A tryptophan on a helix is the landmark of this site on the target, a bacterial mRNA interferase. Together with a proline in a nearby loop it offers a nonpolar surface, while several arginines give other parts of the site a positive charge.

The target sequence: MRRGQVWWVDFGEPEGSKPGYRHPALVLQRDEVNASRINTVVVCVLTSNRSLANAPGNTLLPRRATGLPRDSVANASQIATVNKEDLDALAGTVPPRLLDRVNGGLRWFLCLDA

The starting design, a 75-residue minibinder: SKELQEMMGKLAEFFNLLEAGKYDKAAKLVKENYKHKELAGHMKDNTESQIEVTEDKEAGEKLEELLAKINRLLS

Computed backbone of the complex, before any changes:
Amino acid sequence: MRRGQVWWVDFGEPEGSKPGYRHPALVLQRDEVNASRINTVVVCVLTSNRSLANAPGNTLLPRRATGLPRDSVANASQIATVNKEDLDALAGTVPPRLLDRVNGGLRWFLCLDA
Amino acid sequence: SKELQEMMGKLAEFFNLLEAGKYDKAAKLVKENYKHKELAGHMKDNTESQIEVTEDKEAGEKLEELLAKINRLLS
């Protein structure tokens, strides 16, 4: 798997505000780390709840860009660490232009430019 | 901070206007706020994202007109 890919991920049972079950997520972890023996990958959860795009830091992604059946929002407040083995199926790859928008939203949300 | 909370409220309003197809009101909000560069940048990003997801030709054309206005105000 590579950074910018959208995968269906097995999150197990929901707990609190965490997503549960099979859920799409965008790989954020750099490819040099993805190629290593580390067992984990950092992802951004995708949701079909369009209203979440009203928050700064979140990015609305068209279904053609993710390979998912619906338009999605990259939810900057739901960054998760998952096991590589829980990546179930590749849905698609976000084009560089849209991935740059996600990058910008994450930088803002996480205060990485300050 | 109160500045951040105010910016977030205006961005939520702007996004909701775009989702409702109220592009004249969205344009007014841009004109009232374009000098706030961070806020205006987010409004531009939201408009571009709406263009990417919209499948309605008329809505797409109006969103492109809004983006052009935003770009003129930011130039």
């Amino acid at each position: 798997m590579r950074r910018g890919q959208v995968w269906w991920v097995d999150f197990g049972e929901p707990e609190g505000s965490k997503p549960g079950y099979r859920h799409p997520a965008l790989v954020l972890q750099r490819d040099e780390v993805n190629a290593s023996r580390i067992n984990t990958v950092v992802v951004c959860v995708l949701t079909s709840n369009r209203s979440l795009a009203n928050a700064p830091g979140n990015t609305l992604l068209p279904r053609r860009a993710t390979g998912l059946p619906r338009d999605s929002v990259a939810n900057a407040s739901q960054i998760a660490t998952v096991n590589k083995e829980d990546l179930d199926a590749l849905a698609g790859t976000v084009p560089p232009r849209l991935l740059d928008r996600v990058n910008g939203g994450l930088r803002w949300f996480l205060c990485l430019d300050a | 901070s109160k500045e951040l909370q105010e910016m977030m409220g205006k961005l939520a309003e702007f996004f909701n206007l775009l989702e409702a197809g109220k592009y004249d009101k969205a344009a007014k909000l841009v004109k009232e706020n374009y000098k706030h560069k961070e806020l205006a940048g987010h409004m531009k990003d939201n408009t571009e994202s709406q263009i990417e997801v919209t499948e309605d030709k008329e809505a797409g054309e109006k969103l492109e007109e809004l983006l052009a206005k935003i770009n003129r105000l930011l130039s």

All structures and outcomes here are computed, and none is confirmed by experiment.

The binder's first helix sets Leu4 and Met7 against target Trp108, lays Met8, Leu11, Ala12 and Phe15 along the target stretch from Ala53 to Pro56, and pairs Glu19 with target Arg50. Its third helix meets Trp108 through Glu38 and His42, then presents acidic side chains to the arginines. Each candidate is made from, and compared with, the reference, meaning the best design so far.

What happens with L11F, which puts an aromatic ring on the binder's first helix?

Prediction: Binding is expected to improve. Leu11 rests only on target Pro56, whereas phenylalanine also reaches Asn54 and Ala55. The broader coverage probably outweighs the loss of binder Ala12's contact with Asn54. This candidate becomes the reference.

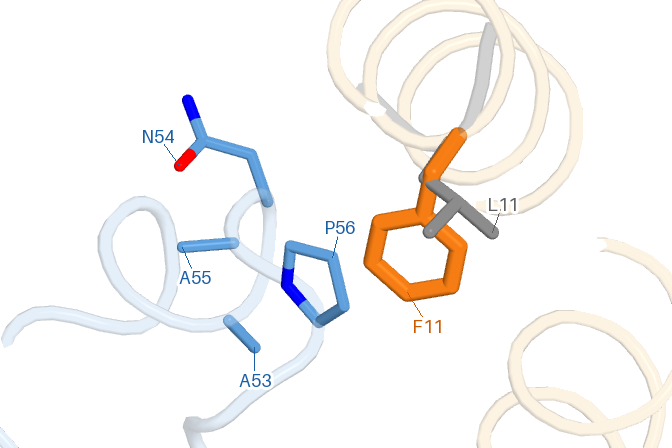
L11F is shown with the old side chain in gray, the new one in orange, and target Ala53, Asn54, Ala55 and Pro56 in blue. In every panel, a dashed line is a polar contact in that particular model; some don't hold up in repeat predictions, and the text doesn't count them.

How does E38K, a charge reversal on the third helix, affect the complex?

Prediction: It is predicted to destabilize the complex severely. Binder Glu38 hydrogen-bonds to target Trp108 and lies against it. Lysine cannot accept a hydrogen bond from the indole NH, which is a plausible cause, although the candidate has no reliable modelled pose to inspect. Glu38 stays.

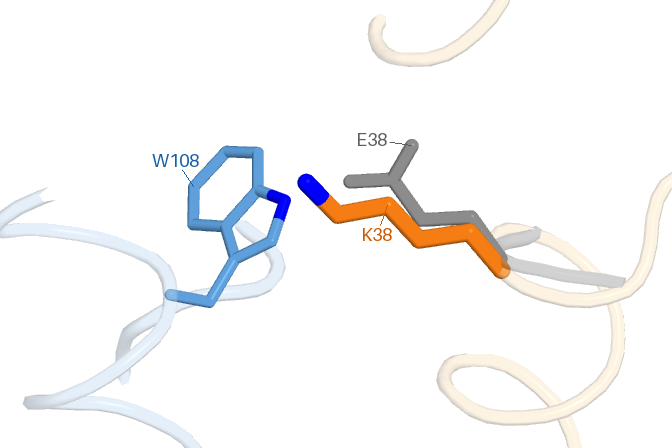
E38K is laid onto the reference pose beside target Trp108.

What does M8W do on the first helix?

Prediction: The calculation strongly disfavors it. In the reference, binder Met8 touches both Pro56 and Trp108 of the target. A rigid indole may not fit where a flexible methionine does, but the new contacts cannot be assigned with confidence.

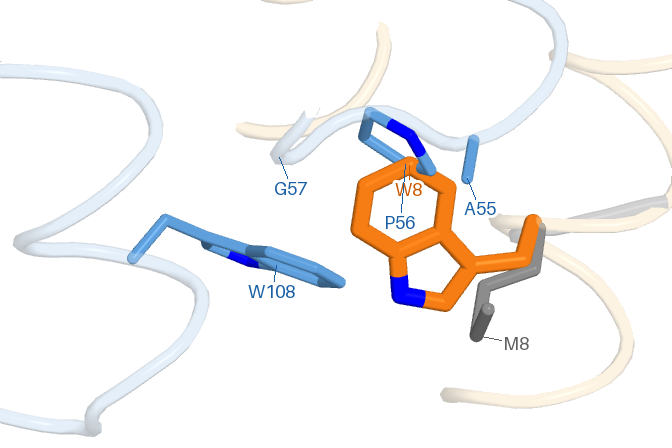
M8W is overlaid on the reference pose, with target Ala55, Pro56, Gly57 and Trp108.

And what of F11S, which makes binder position 11 small and polar?

Prediction: Computed binding is weaker. Where Phe11 covers target Asn54, Ala55 and Pro56, serine only grazes Asn54 and Pro56. Binder Ala12 regains Asn54, but Phe15 loses target Ser51. The result suggests that position 11 needs enough bulk to cover this stretch.

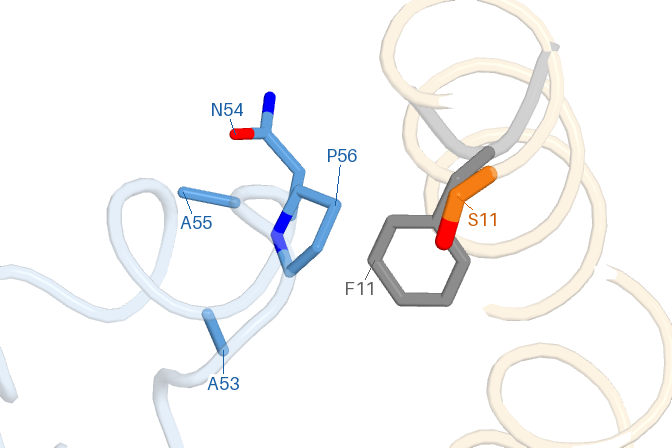
F11S appears beside target Ala53, Asn54, Ala55 and Pro56.

What follows from F15H+H42F, which exchanges ring types between the first and third helices?

Prediction: The pair is predicted to stabilize the complex. Binder His15 keeps the contacts with target Ala53 and Asn54 but gives up Ser51. Phe42 lies against target Pro56 and Trp108 as histidine does, without the hydrogen bond to Trp108. Elsewhere, binder Ala12 regains Asn54, and Ser49 gains a hydrogen bond to the backbone of target Leu60. A nonpolar ring may suit the proline and tryptophan, and a polar ring the asparagine, but neither mutation can be credited alone. Both enter the reference.

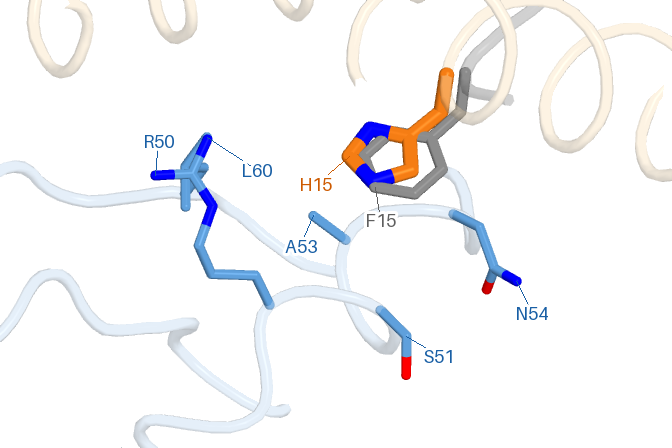
F15H is shown with target Arg50, Ser51, Ala53, Asn54 and Leu60.

How does the third helix respond to F42M+Q50I?

Prediction: Modelled binding is greatly reduced, and no dependable pose emerges. The candidate removes both the ring facing target Pro56 and Trp108 and the amide with which binder Gln50 hydrogen-bonds to target Arg50. Either loss could be responsible.

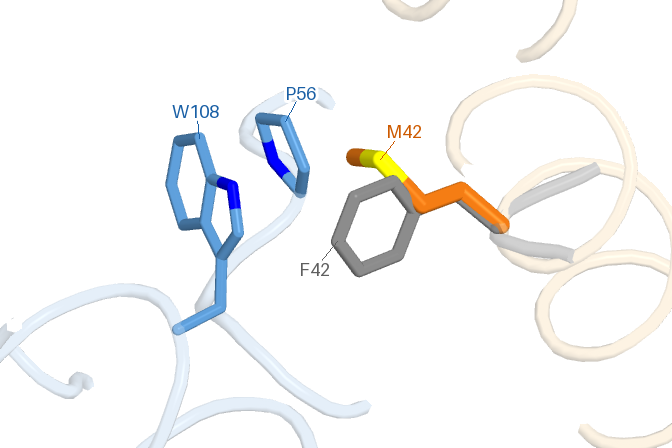
F42M is laid onto the reference pose near target Pro56 and Trp108.

What is the effect of E52D, which shortens an acidic side chain on the third helix by one carbon?

Prediction: The calculation favors it. Like Glu52 in the reference, Asp52 forms salt bridges with target Arg97 and Arg101, touches Pro62 and has a backbone hydrogen bond with Arg64. Only the contact with target Leu98 disappears, so the contacts do not explain the gain. Perhaps the shorter chain holds the same charge with less flexibility. Asp52 is carried forward.

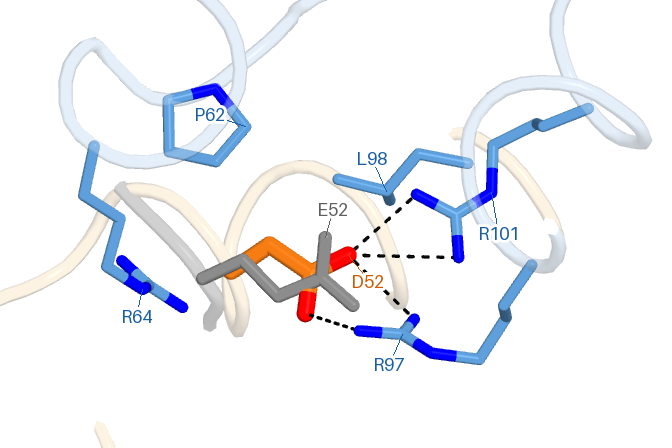
E52D sits among target Pro62, Arg64, Arg97, Leu98 and Arg101.

What if F11W enlarges the ring at binder position 11?

Prediction: Expected binding is much weaker. Phe11 already spans target Asn54 to Pro56, and tryptophan may exceed the available room, though its placement is too uncertain to show a clash.

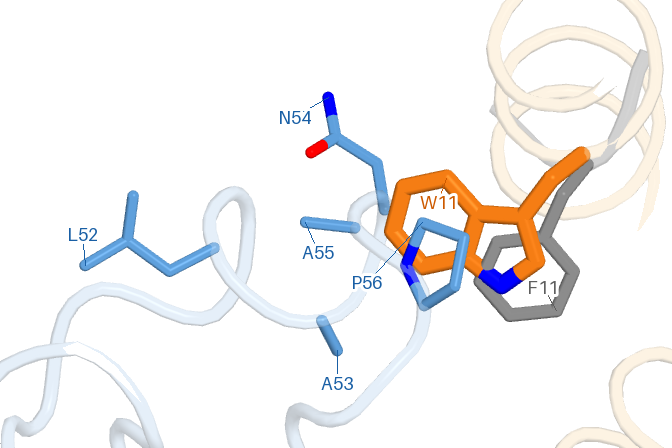
F11W is overlaid on the reference pose along target Leu52 to Pro56.

How does F11R fare at the same position?

Prediction: It is heavily disfavored by the calculation, which finds no convincing arrangement of the complex. Arginine is long, but it probably cannot reproduce the phenyl ring's nonpolar packing on target Ala55 and Pro56, and its charge would be costly to bury. Phe11 remains.

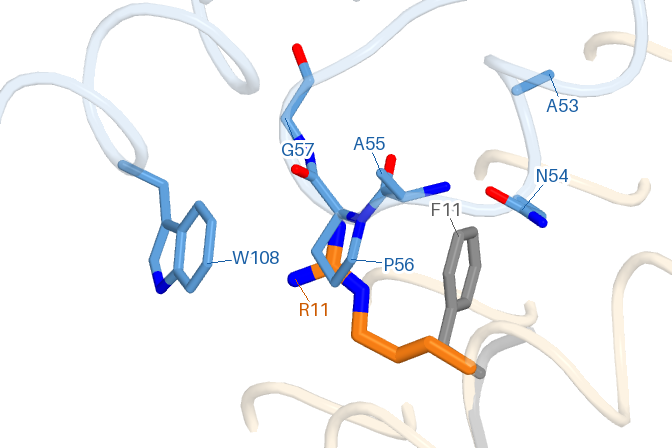
F11R is laid onto the reference pose, with target Ala53 to Gly57 and Trp108.

What comes of E38D+F42W, a shorter acid and a larger ring on the third helix?

Prediction: Together they are predicted to destabilize the complex greatly. Aspartate might fall short of the hydrogen bond that binder Glu38 makes to target Trp108, and tryptophan might crowd the place Phe42 occupies against Pro56 and Trp108. The pose is unresolved, and this candidate cannot separate the two effects.

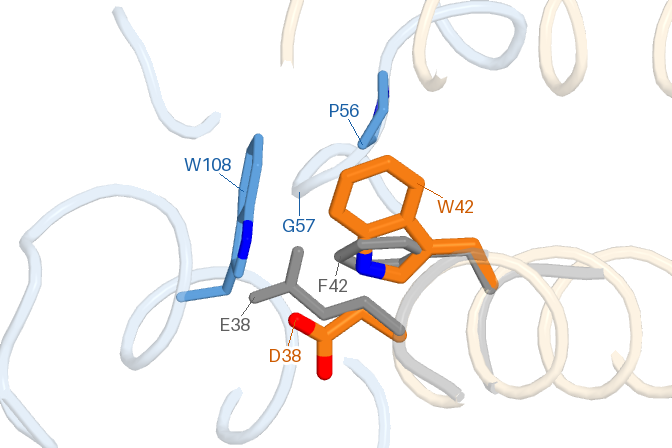
E38D+F42W is overlaid on the reference pose beside target Pro56, Gly57 and Trp108.

What does F42I, a branched aliphatic replacement, do?

Prediction: Computed binding is sharply reduced, with no trustworthy pose. Isoleucine is nonpolar too, so hydrophobicity alone seems insufficient. The flat face of binder Phe42 may be what suits target Pro56 and Trp108.

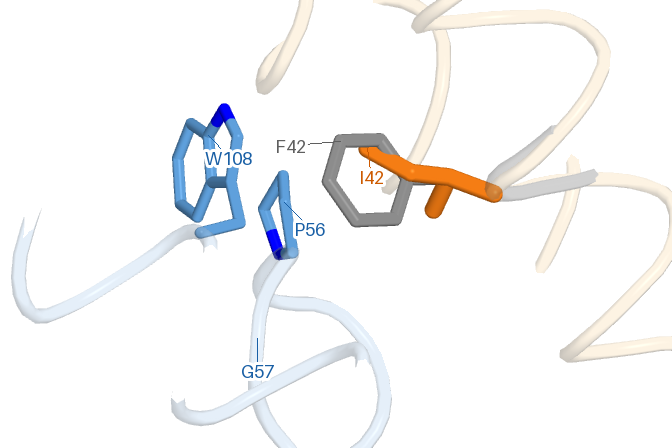
F42I is laid onto the reference pose with target Pro56, Gly57 and Trp108.

And how does F42W behave on its own?

Prediction: The calculation disfavors it by a wide margin. Even with binder Glu38 intact, the packing of Phe42 on target Pro56 and Trp108 gives way to an uncertain pose, perhaps because the indole is too large. This mutation could account for the result of E38D+F42W, leaving the effect of E38D unknown.

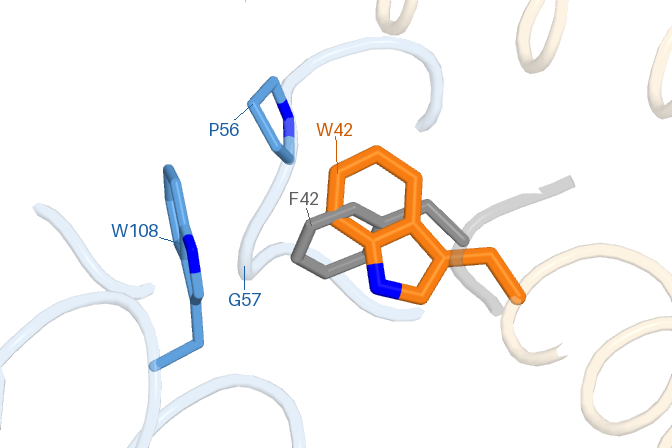
F42W is shown near target Pro56, Gly57 and Trp108.

What happens when L4I+E55W changes the first helix and a binder loop together?

Prediction: Modelled binding is far weaker. In the reference, Leu4 leans on target Trp108 and Glu55 forms a salt bridge with target Arg63. Isoleucine alters the shape at the first contact, and tryptophan removes the charge needed for the second. The candidate cannot be placed reliably, and either mutation may be the cause.

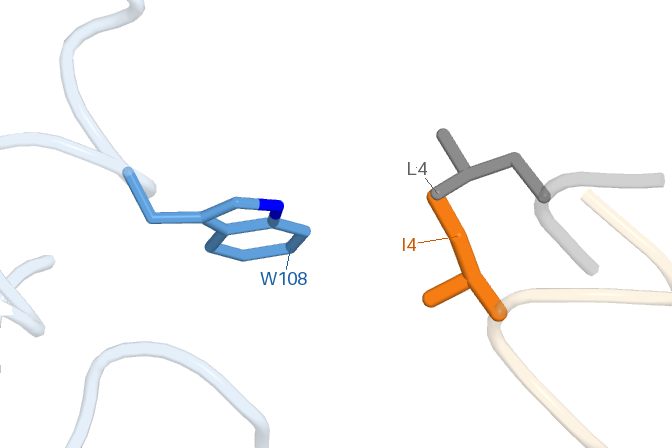
L4I appears next to target Trp108.

How about E19K+V53A, a charge reversal on the first helix with a smaller side chain on the third?

Prediction: Expected binding is greatly reduced. The salt bridge from binder Glu19 to target Arg50 is gone, and lysine merely brushes Ser51. Ala53 of the binder keeps valine's contact with target Leu60 but loses Pro62 and Asp71, and binder Ala12 parts from Asn54. Lost charge pairing and lost packing may both contribute.

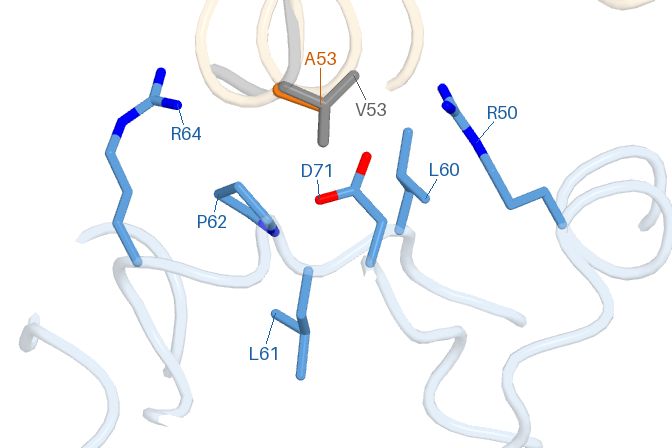
V53A is shown with target Arg50, Leu60, Leu61, Pro62, Arg64 and Asp71.

What do we expect from M7R+E19D, both on the first helix?

Prediction: This pair is predicted to destabilize the complex severely, leaving its geometry in doubt. Arginine puts a charge where binder Met7 meets target Pro56 and Trp108. Aspartate retains the charge of Glu19 but may not reach target Arg50. Neither explanation is tested separately.

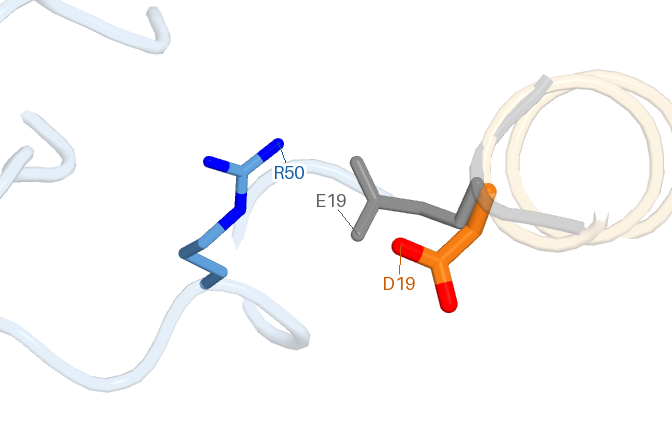
E19D is overlaid on the reference pose near target Arg50.

What results from D52Q, an amide in place of an acid?

Prediction: Computed binding is much weaker, and no clear pose is found. Glutamine is about the size of glutamate but cannot form the salt bridges that either acid makes with target Arg97 and Arg101. This points to negative charge as the important property at binder position 52.

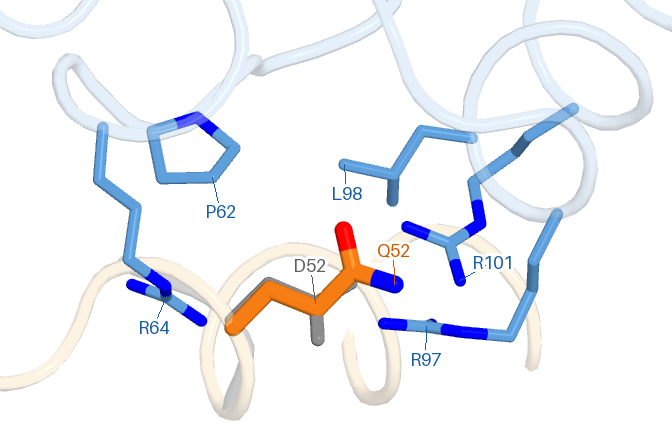
D52Q is laid onto the reference pose among target Pro62, Arg64, Arg97, Leu98 and Arg101.

Where does E19R+D45H, which replaces an acid on each contacting helix, leave the design?

Prediction: It is strongly disfavored by the calculation. Binder Arg19 loses the salt bridge to target Arg50 and only skims Ser51. His45 scarcely meets target Arg101, against which Asp45 rests, and binder Ala12 again loses Asn54. Removing negative charge opposite arginines is a likely cause, though each mutation's share is unknown.

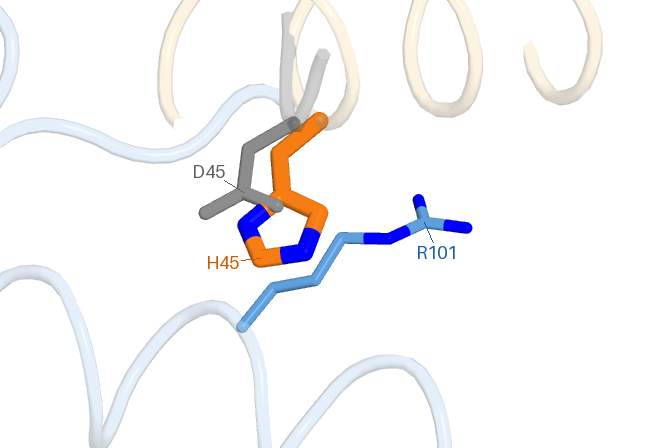
D45H is shown beside target Arg101.

The best design of the series carries L11F+F15H+H42F+E52D. Its predicted binding is far stronger than that of the starting design, and its interface is modelled with confidence.

Its sequence: SKELQEMMGKFAEFHNLLEAGKYDKAAKLVKENYKHKELAGFMKDNTESQIDVTEDKEAGEKLEELLAKINRLLS

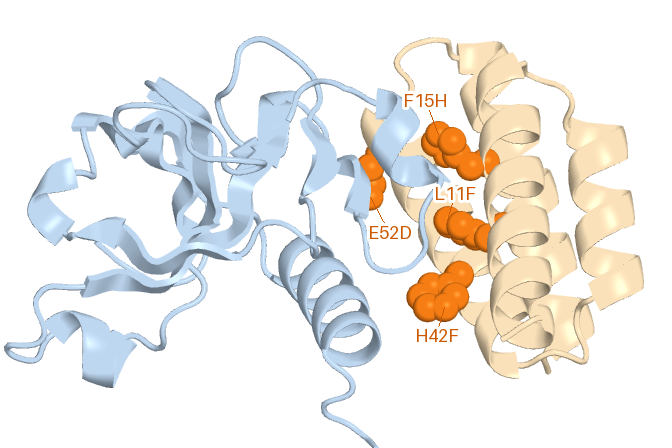
The whole final complex is shown with the target in pale blue, the binder in pale orange and the side chains that differ from the start as orange spheres.

What, then, does this target want from a binder? Around target Pro56 and Trp108, the predictions favor nonpolar side chains of a particular size: phenylalanine at binder positions 11 and 42 and methionine at 8, with Glu38 accepting a hydrogen bond from the tryptophan. Binder Leu4 and Met7 complete this patch, His15 lies on target Ala53 and Asn54, and Val53 covers target Leu60 and Pro62, although these four positions are varied only alongside other mutations.

Opposite the arginines, the predictions favor acids. The clearest case is binder position 52, where aspartate is preferred to glutamate, and strongly to glutamine, for pairing with target Arg97 and Arg101. Binder Glu19, Glu48 and Glu55 pair with target Arg50, Arg101 and Arg63 respectively, but their individual worth is not isolated.

The calculations argue against tryptophan at binder positions 8, 11 and 42, serine or arginine at 11, isoleucine at 42 and lysine at 38. Less directly, they also discourage a positive charge at 19. The favored binder offers closely fitted phenyl rings to the nonpolar patch and carboxylates to the arginines.